Researcher: The surface this nanobody covers is a stretch of strands and adjoining loops, mixing hydrophobic and acidic side chains, on a DUF4926 domain-containing protein from Bacteroidota.

The target sequence is: MQELQEPFDVLVNGVVYAVFPEEDNVYTIFKAGAEFGKIEKDTGNVWLKLHPETETPMFDNDAEVDAIGQAIINYVPEEDDEDDEDFE

The starting nanobody is: QVQLVESGGGLVQPGGSLRLSCAASGFLGGIFAMAWFRQAPGKEREGVSWLYIRFGLPTYVDSVKDRFTISRHNANNTVYLQMNMLKPEDTAIYYCAALKYAWDYKTRGFEDYWGQGTQVTVSS

The predicted pose of the binder on its target:
């Protein structure tokens, strides 16, 4: 059983996306609180949105998906994680 | 469980100011935003202002823009709403809300937590 990773948010062009890391370079994304879908980082450093039913890559160009992926790569976790007394 | 306690409401004349406070306690991990909502008599509850915690990004509805300021103190787990140039139409119960991630091996989503509200009355 792999350990479940903590979700985080990223800010892209004034829009906040919630990112829930999954396994194998896959991330579940919410856009401004609404489900956006799953995205995956390919071996070629290309970000692809997954088909909602089959969870297989859709090979469409999508600048929004690319921007979210870049924000995920640049994310730096906070040092003071897991303190239940403070905001994260 | 997140517990929110609002304070600072009261009666004020038009043009006056009030500062609302929202003190948060309990399991605060995973809170990504704090918000203020209000509900006037006979109306649906509406959003007023919210603050994305990690980015320090405040947002306001147009009707309160430039009059209200949302802020927080990191040391106190407290969020504030400074309300200036108050108008009779600002009269409402003001609620603090916390938005938290909800996640496990099957769930990806959010939870919201609410305070009991504090009355703001703007009357001459």
């Amino acid at each position: 059983m792999q350990e479940l990773q903590e979700p985080f948010d990223v800010l892209v062009n004034g829009v906040v996306y919630a990112v829930f890391p999954e396994e194998d370079n896959v991330y579940t994304i919410f856009k401004a609180g609404a489900e956006f879908g799953k995205i995956e980082k390919d071996t070629g450093n290309v970000w692809l949105k997954l088909h909602p039913e089959t969870e297989t890559p859709m090979f469409d160009n999508d600048a929004e998906v690319d921007a979210i992926g870049q924000a995920i790569i640049n994310y730096v976790p906070e040092e003071d994680d897991e303190d239940d007394e403070d905001f994260e | 469980q997140v517990q929110l306690v609002e304070s600072g409401g009261g009666l004020v004349q038009p043009g006056g100011s009030l500062r609302l406070s929202c003190a948060a306690s309990g399991f605060l991990g995973g809170i990504f935003a704090m918000a203020w909502f209000r509900q006037a008599p006979g109306k649906e509850r509406e959003g007023v202002s919210w603050l994305y915690i990690r980015f320090g990004l405040p947002t306001y509805v147009d009707s309160v823009k430039d009059r209200f300021t949302i802020s927080r103190h990191n040391a106190n787990n407290t969020v504030y709403l400074q309300m200036n140039m108050l108008k009779p139409e600002d009269t409402a119960i003001y609620y603090c809300a916390a938005l938290k991630y909800a996640w496990d091996y099957k769930t990806r989503g959010f939870e919201d937590y609410w305070g009991q509200g504090t009355q703001v009355t703007v009357s001459s």

Modeller: The structures and binding outcomes here are all computed, so experiments might show something different. Numbering runs sequentially along each chain, without an antibody scheme.

Researcher: Does R54W/F55H undermine what the starting design does well?

Modeller: Yes, predicted binding falls sharply. In CDR2, Arg54 forms a salt bridge and a backbone hydrogen bond with target Asp9, while Phe55 rests against target Asp9, Val10, Leu11 and Val16. The mutant cannot be placed reliably, perhaps because it gives up both a positive charge and some hydrophobic character.

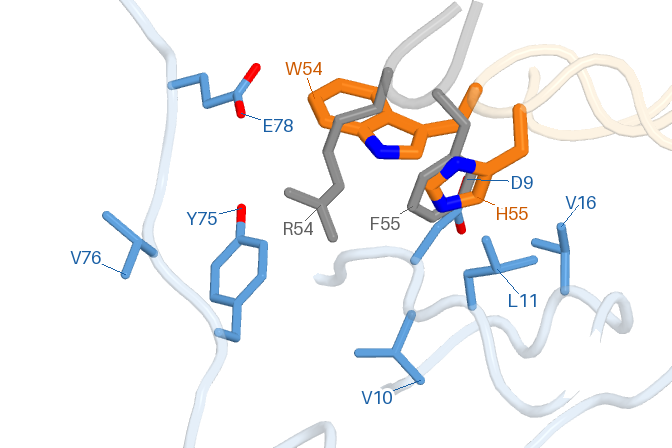
R54W/F55H near target Asp9, Leu11, Val16 and Tyr75, with old side chains gray, new ones orange and target residues blue. Here and below, any dashes link polar atoms that lie close in one sampled model; some don't hold up in repeat predictions, and the text doesn't count them.

Researcher: True or false: Y52F/F55V/G109L strengthens binding.

Modeller: False; modelled binding gets weaker. Binder Tyr52 and Phe55 both contact target Val16, and Gly109 grazes target Phe20 and Phe30. The replacements remove a hydroxyl and a ring and add bulk at 109, but without a dependable pose the cause stays open.

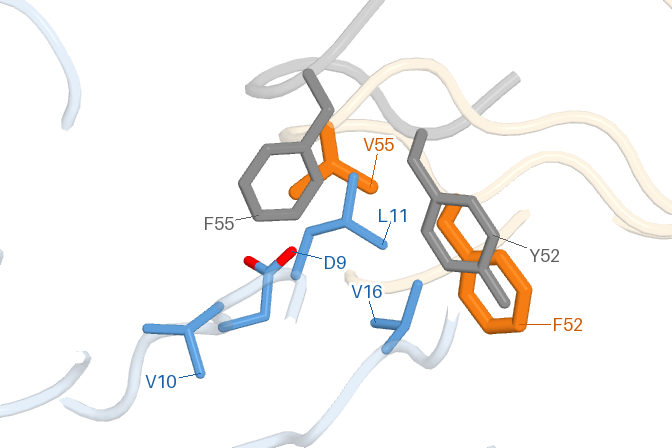
Y52F/F55V beside target Asp9, Val10, Leu11 and Val16.

Researcher: Tell me whether F27K/F32R improves affinity.

Modeller: No, predicted affinity drops steeply, and the pose becomes uncertain. Two CDR1 rings become cations, yet Phe27 has no lasting target contact and Phe32 only brushes target Asp9. Those contacts don't explain so large a loss.

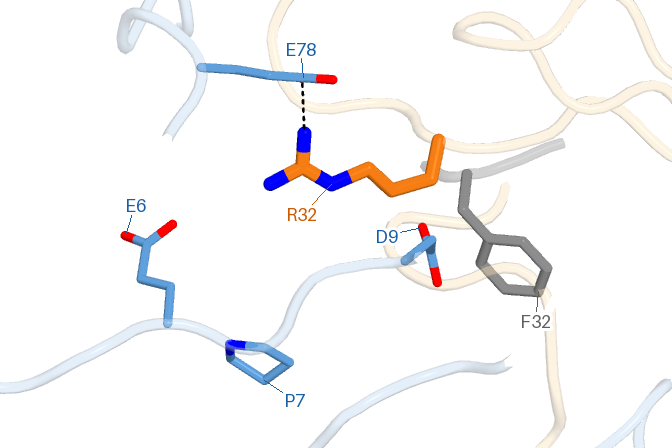
F32R near target Glu6, Pro7, Asp9 and Glu78.

Researcher: Estimate whether Y52D/L57I/Y105R improves, impairs or maintains binding.

Modeller: It likely impairs it severely, leaving no trustworthy pose. Binder Tyr52 lies against target Val16, Leu57 skims target Leu11 and Val16, and Tyr105 meets target Leu4. A carboxylate beside a valine, on an already acidic target, is one plausible cost.

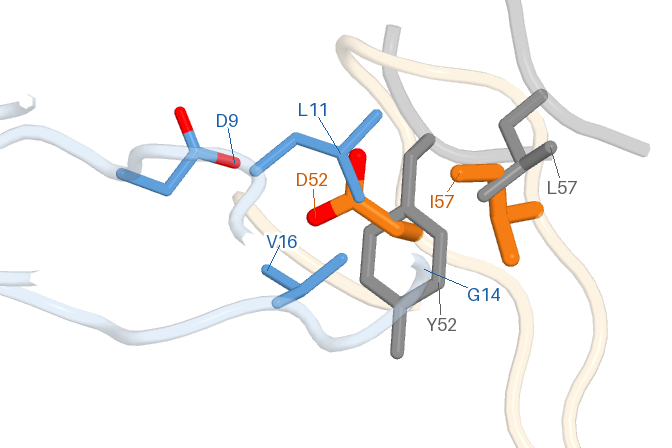
Y52D/L57I beside target Asp9, Leu11, Gly14 and Val16.

Researcher: Is G30R/F55Y/D104S something I'd regret ordering?

Modeller: No, it improves predicted binding and becomes the running best. Where Gly30 has no stable contact, Arg30 makes a salt bridge with target Glu6 and a hydrogen bond to the backbone of target Pro7. Tyr55 keeps the phenylalanine's packing and adds a hydrogen bond to the target's Asp9 backbone. Ser104, like the aspartate, only grazes target Leu4.

Elsewhere, binder Phe32 settles against target Asp9, Val16 and Ala18, while Arg54 loses its salt bridge and Tyr101 loses contact with target Phe8 and its bond to the Asp9 backbone. The new polar contacts may outweigh those losses, but no replacement can take sole credit.

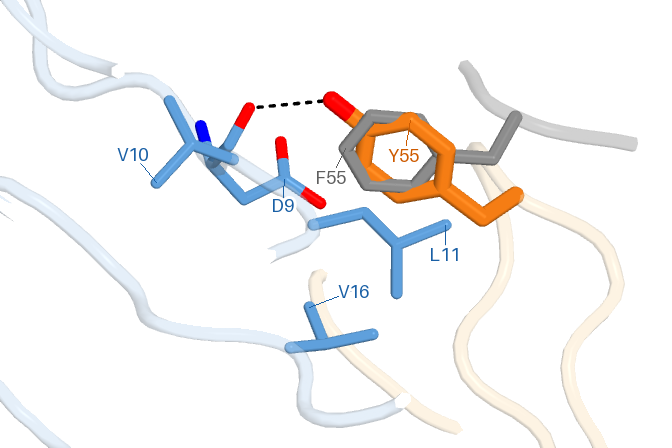
F55Y beside target Asp9, Val10, Leu11 and Val16.

Researcher: Does G56D/Y105E undermine what the running best does well?

Modeller: No, it is predicted to build on it, and both replacements carry forward into a new running best. Binder Tyr105 gives up packing against target Met1 and Leu4, and neither Glu105 nor position 56, before or after, holds a steady target contact. The contacts leave this gain unexplained.

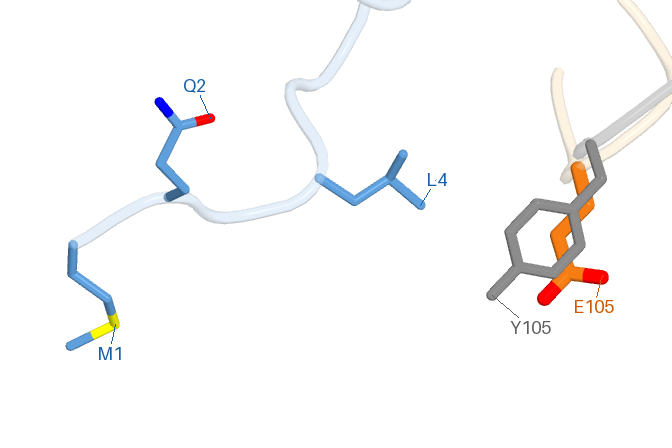
Y105E with target Met1, Gln2 and Leu4.

Researcher: True or false: R54K/F110I strengthens binding.

Modeller: False; computed binding gets far weaker, with no settled pose. Binder Arg54 leans on target Asp9, and Phe110 in CDR3 covers target Ala18, Phe20, Phe30 and Gly33. Lysine preserves the charge, so I suspect branched isoleucine fits that aromatic patch poorly, though the two effects aren't separated.

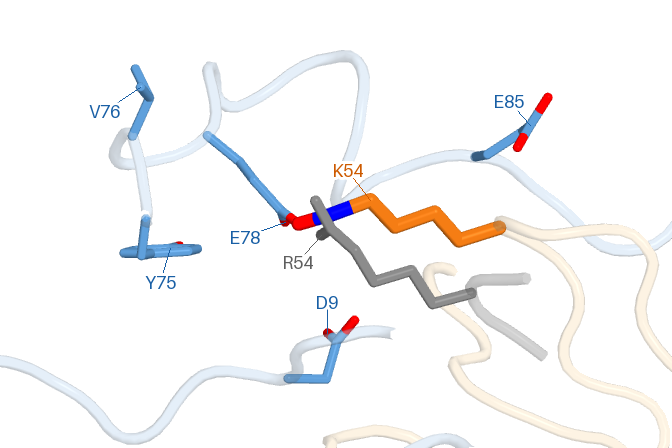
R54K near target Asp9, Tyr75 and Glu78.

Researcher: Does F32Y/Y55A/L57F improve affinity?

Modeller: No, predicted affinity is about steady, and the running best stays. Ala55 retains only target Val16, losing the tyrosine's hydrogen bond and wider packing. However, Phe57 sits against target Leu11, Gly14 and Val16, which leucine only skims, and Tyr32 trades some packing for hydrogen bonds to the backbones of target Val16 and Gly33. Binder Arg30 gains a salt bridge to target Asp81, while a few other contacts slip. Gains and losses seem to cancel.

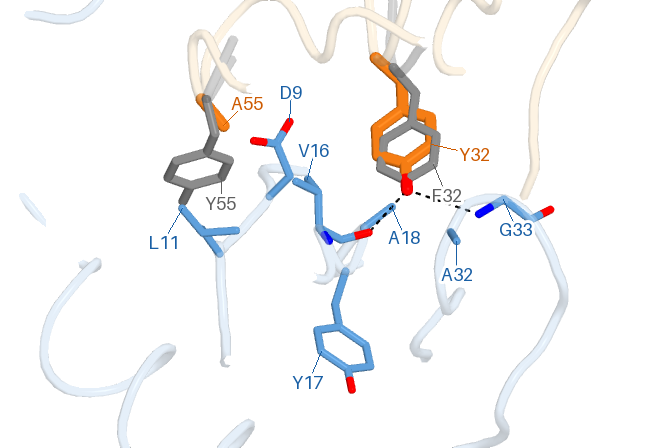
F32Y/Y55A among target Asp9, Leu11, Val16, Ala18 and Gly33.

Researcher: Estimate whether Y55N/F110W improves, impairs or maintains binding.

Modeller: It likely impairs it greatly, and the mutant's placement is unclear. Asparagine may be too small and polar to cover target Val10, Leu11 and Val16 as Tyr55 does. Tryptophan may be too large for Phe110's place beside target Phe20 and Phe30.

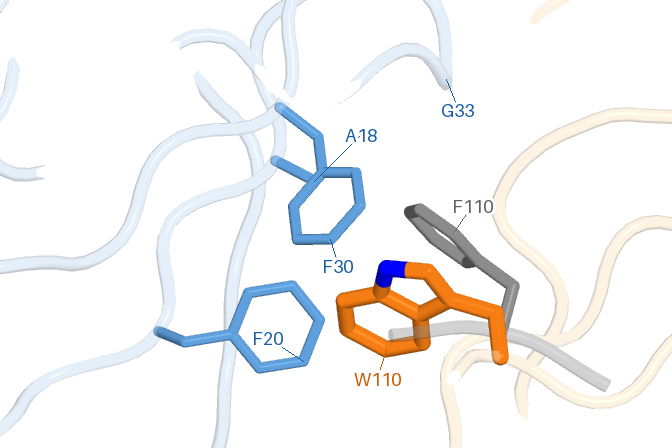
F110W laid onto the earlier design's pose, with target Ala18, Phe20, Phe30 and Gly33.

Researcher: Would I regret ordering R30H/R54G/Y101K?

Modeller: Probably; modelled binding gets worse. His30 loses the arginine's links to target Glu6 and Pro7, and Gly54 no longer reaches target Asp9. In CDR3, Tyr101 contacts target Pro7, Ala18 and Phe20 and hydrogen-bonds to Asp9. Lys101 keeps Pro7 and Phe20 and forms a salt bridge with Asp9, apparently too little to offset the losses.

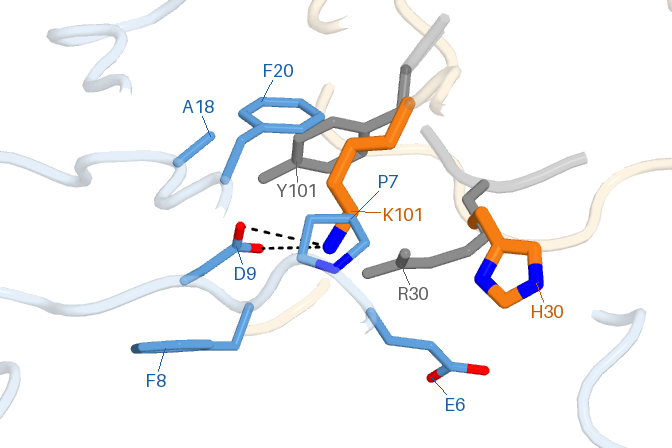
R30H/Y101K near target Glu6, Pro7, Asp9 and Phe20.

Researcher: Does R30K/R54L/F110Y undermine the running best?

Modeller: Yes, heavily, according to the prediction, which yields no reliable pose. Lysine may not reproduce Arg30's hold on both target Glu6 and Pro7, and Leu54 removes a positive charge near target Asp9. Tyr110 brings a hydroxyl to the nonpolar patch around target Phe30, where burial could be costly.

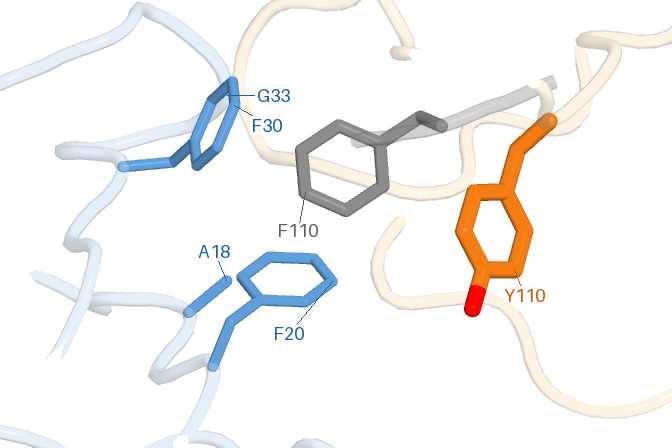
F110Y laid onto the earlier design's pose, with target Ala18, Phe20, Phe30 and Gly33.

Researcher: True or false: Y52W/Y101L/W103S strengthens binding.

Modeller: False; predicted binding is much weaker. Trp52 keeps the tyrosine's contacts with target Val16 and Ala32. Leu101 still meets target Pro7 and Phe20 but loses the hydrogen bond to Asp9, and Ser103 abandons the tryptophan's packing against target Glu6, Pro7 and Phe20. Binder Phe110 also loses target Phe20, and Arg30 its bond to target Pro7, although Tyr55 gains one to the target's Leu11 backbone. This suggests the CDR3 rings support one another.

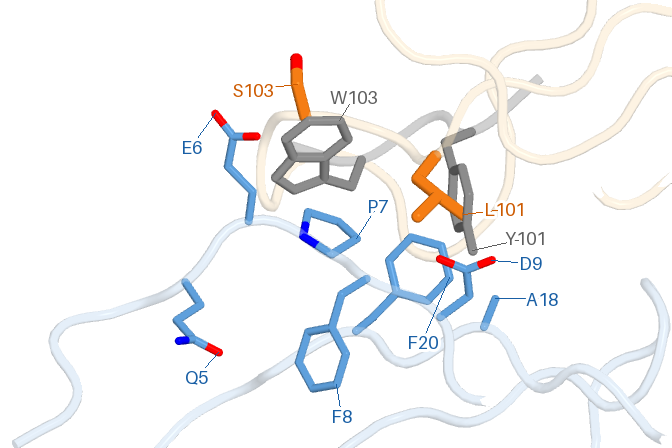
Y101L/W103S beside target Glu6, Pro7, Asp9 and Phe20.

Researcher: Tell me whether L57I/F110M improves affinity.

Modeller: No, expected affinity drops sharply, and no clear pose emerges. Binder Leu57 has only glancing contact with target Leu11, Gly14 and Val16. Suspicion therefore falls more on flexible methionine replacing the flat ring against target Phe20 and Phe30.

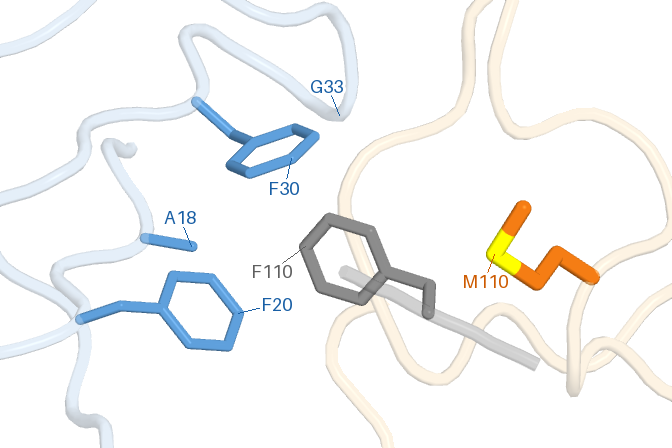
F110M laid onto the earlier design's pose, with target Ala18, Phe20, Phe30 and Gly33.

Researcher: Estimate whether Y55V/F110Y improves, impairs or maintains binding.

Modeller: It likely impairs it badly, with the pose unresolved. Valine lacks the reach and hydroxyl that Tyr55 offers target Asp9 through Leu11, and Tyr110 again adds polarity beside target Phe30. Since alanine at 55 is tolerated alongside Tyr32 and Phe57, position 110 is the stronger suspect, though valine lacks those neighbours.

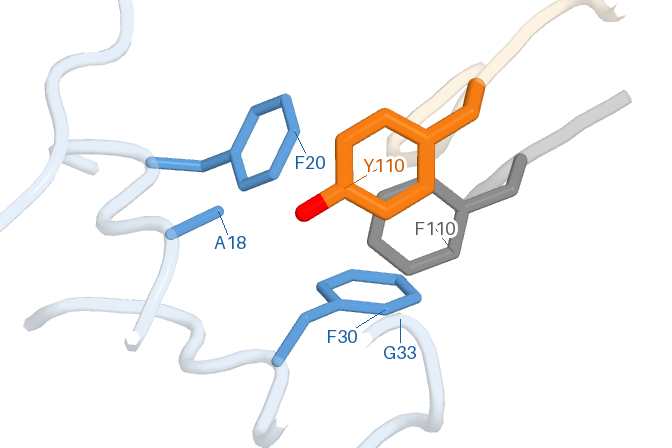
F110Y beside target Ala18, Phe20, Phe30 and Gly33.

Researcher: Is Y101R/R108K/F110M something I'd regret ordering?

Modeller: Probably; computed binding gets far worse, without a credible pose. Binder Arg108 forms a salt bridge with target Glu22 and lies along target Phe20 and Thr28. Lysine keeps its charge but lacks the flat guanidinium group. With the rings at 101 and 110 also gone, much of the cover over target Phe20 is probably lost.

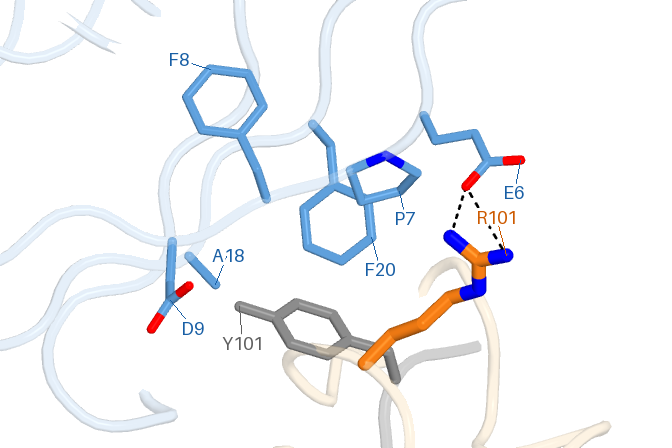
Y101R near target Pro7, Asp9, Ala18 and Phe20.

Researcher: Does F32Y/Y101G undermine the running best?

Modeller: Yes, predicted binding falls a long way, and the placement is uncertain. Binder Phe32 contacts target Asp9, Val16, Ala18 and Ala32, and tyrosine is tolerated there in another combination. The likelier cause is Gly101, which removes the side chain spanning target Pro7, Asp9, Ala18 and Phe20.

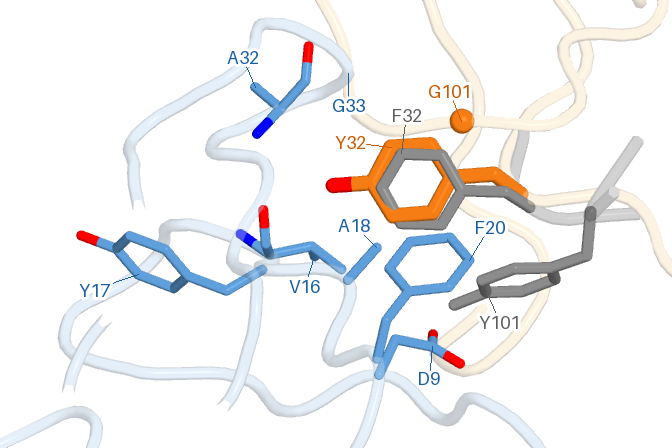
F32Y/Y101G laid onto the earlier design's pose, with target Asp9, Val16, Ala18 and Phe20.

Researcher: Which design comes out best overall?

Modeller: The one carrying G30R/F55Y/G56D/D104S/Y105E. Its predicted binding is far better than the start's, with moderate confidence in the interface.

Its sequence is: QVQLVESGGGLVQPGGSLRLSCAASGFLGRIFAMAWFRQAPGKEREGVSWLYIRYDLPTYVDSVKDRFTISRHNANNTVYLQMNMLKPEDTAIYYCAALKYAWSEKTRGFEDYWGQGTQVTVSS

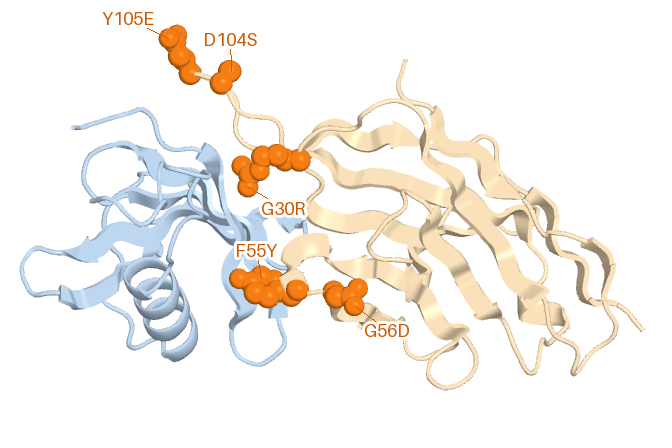
The whole final complex, with the target pale blue, the binder pale orange and side chains that differ from the start as orange spheres.

Researcher: What does this target want from a binder?

Modeller: The predictions favor aromatic rings over its hydrophobic strands, with arginines reaching nearby acids. Binder Tyr101, Trp103 and Phe110 gather around target Phe20, while binder Phe32, Tyr52 and Tyr55 cover target Val16. The tyrosines at 55 and 101 also hydrogen-bond to target Asp9, beside binder Arg54. Arg30 pairs with target Glu6, and Arg108 with target Glu22. Acidic residues are acceptable at binder positions 56 and 105, outside the steady contacts.

Because the replacements come in groups, each preference is an inference. The most consistent is to keep phenylalanine at 110, since every mutant with isoleucine, methionine, tyrosine or tryptophan there fares far worse. The predictions also argue against removing the rings at 101 and 103, putting charges at 32 or 52, replacing the interface arginines, or shrinking 55 without making up its contacts nearby.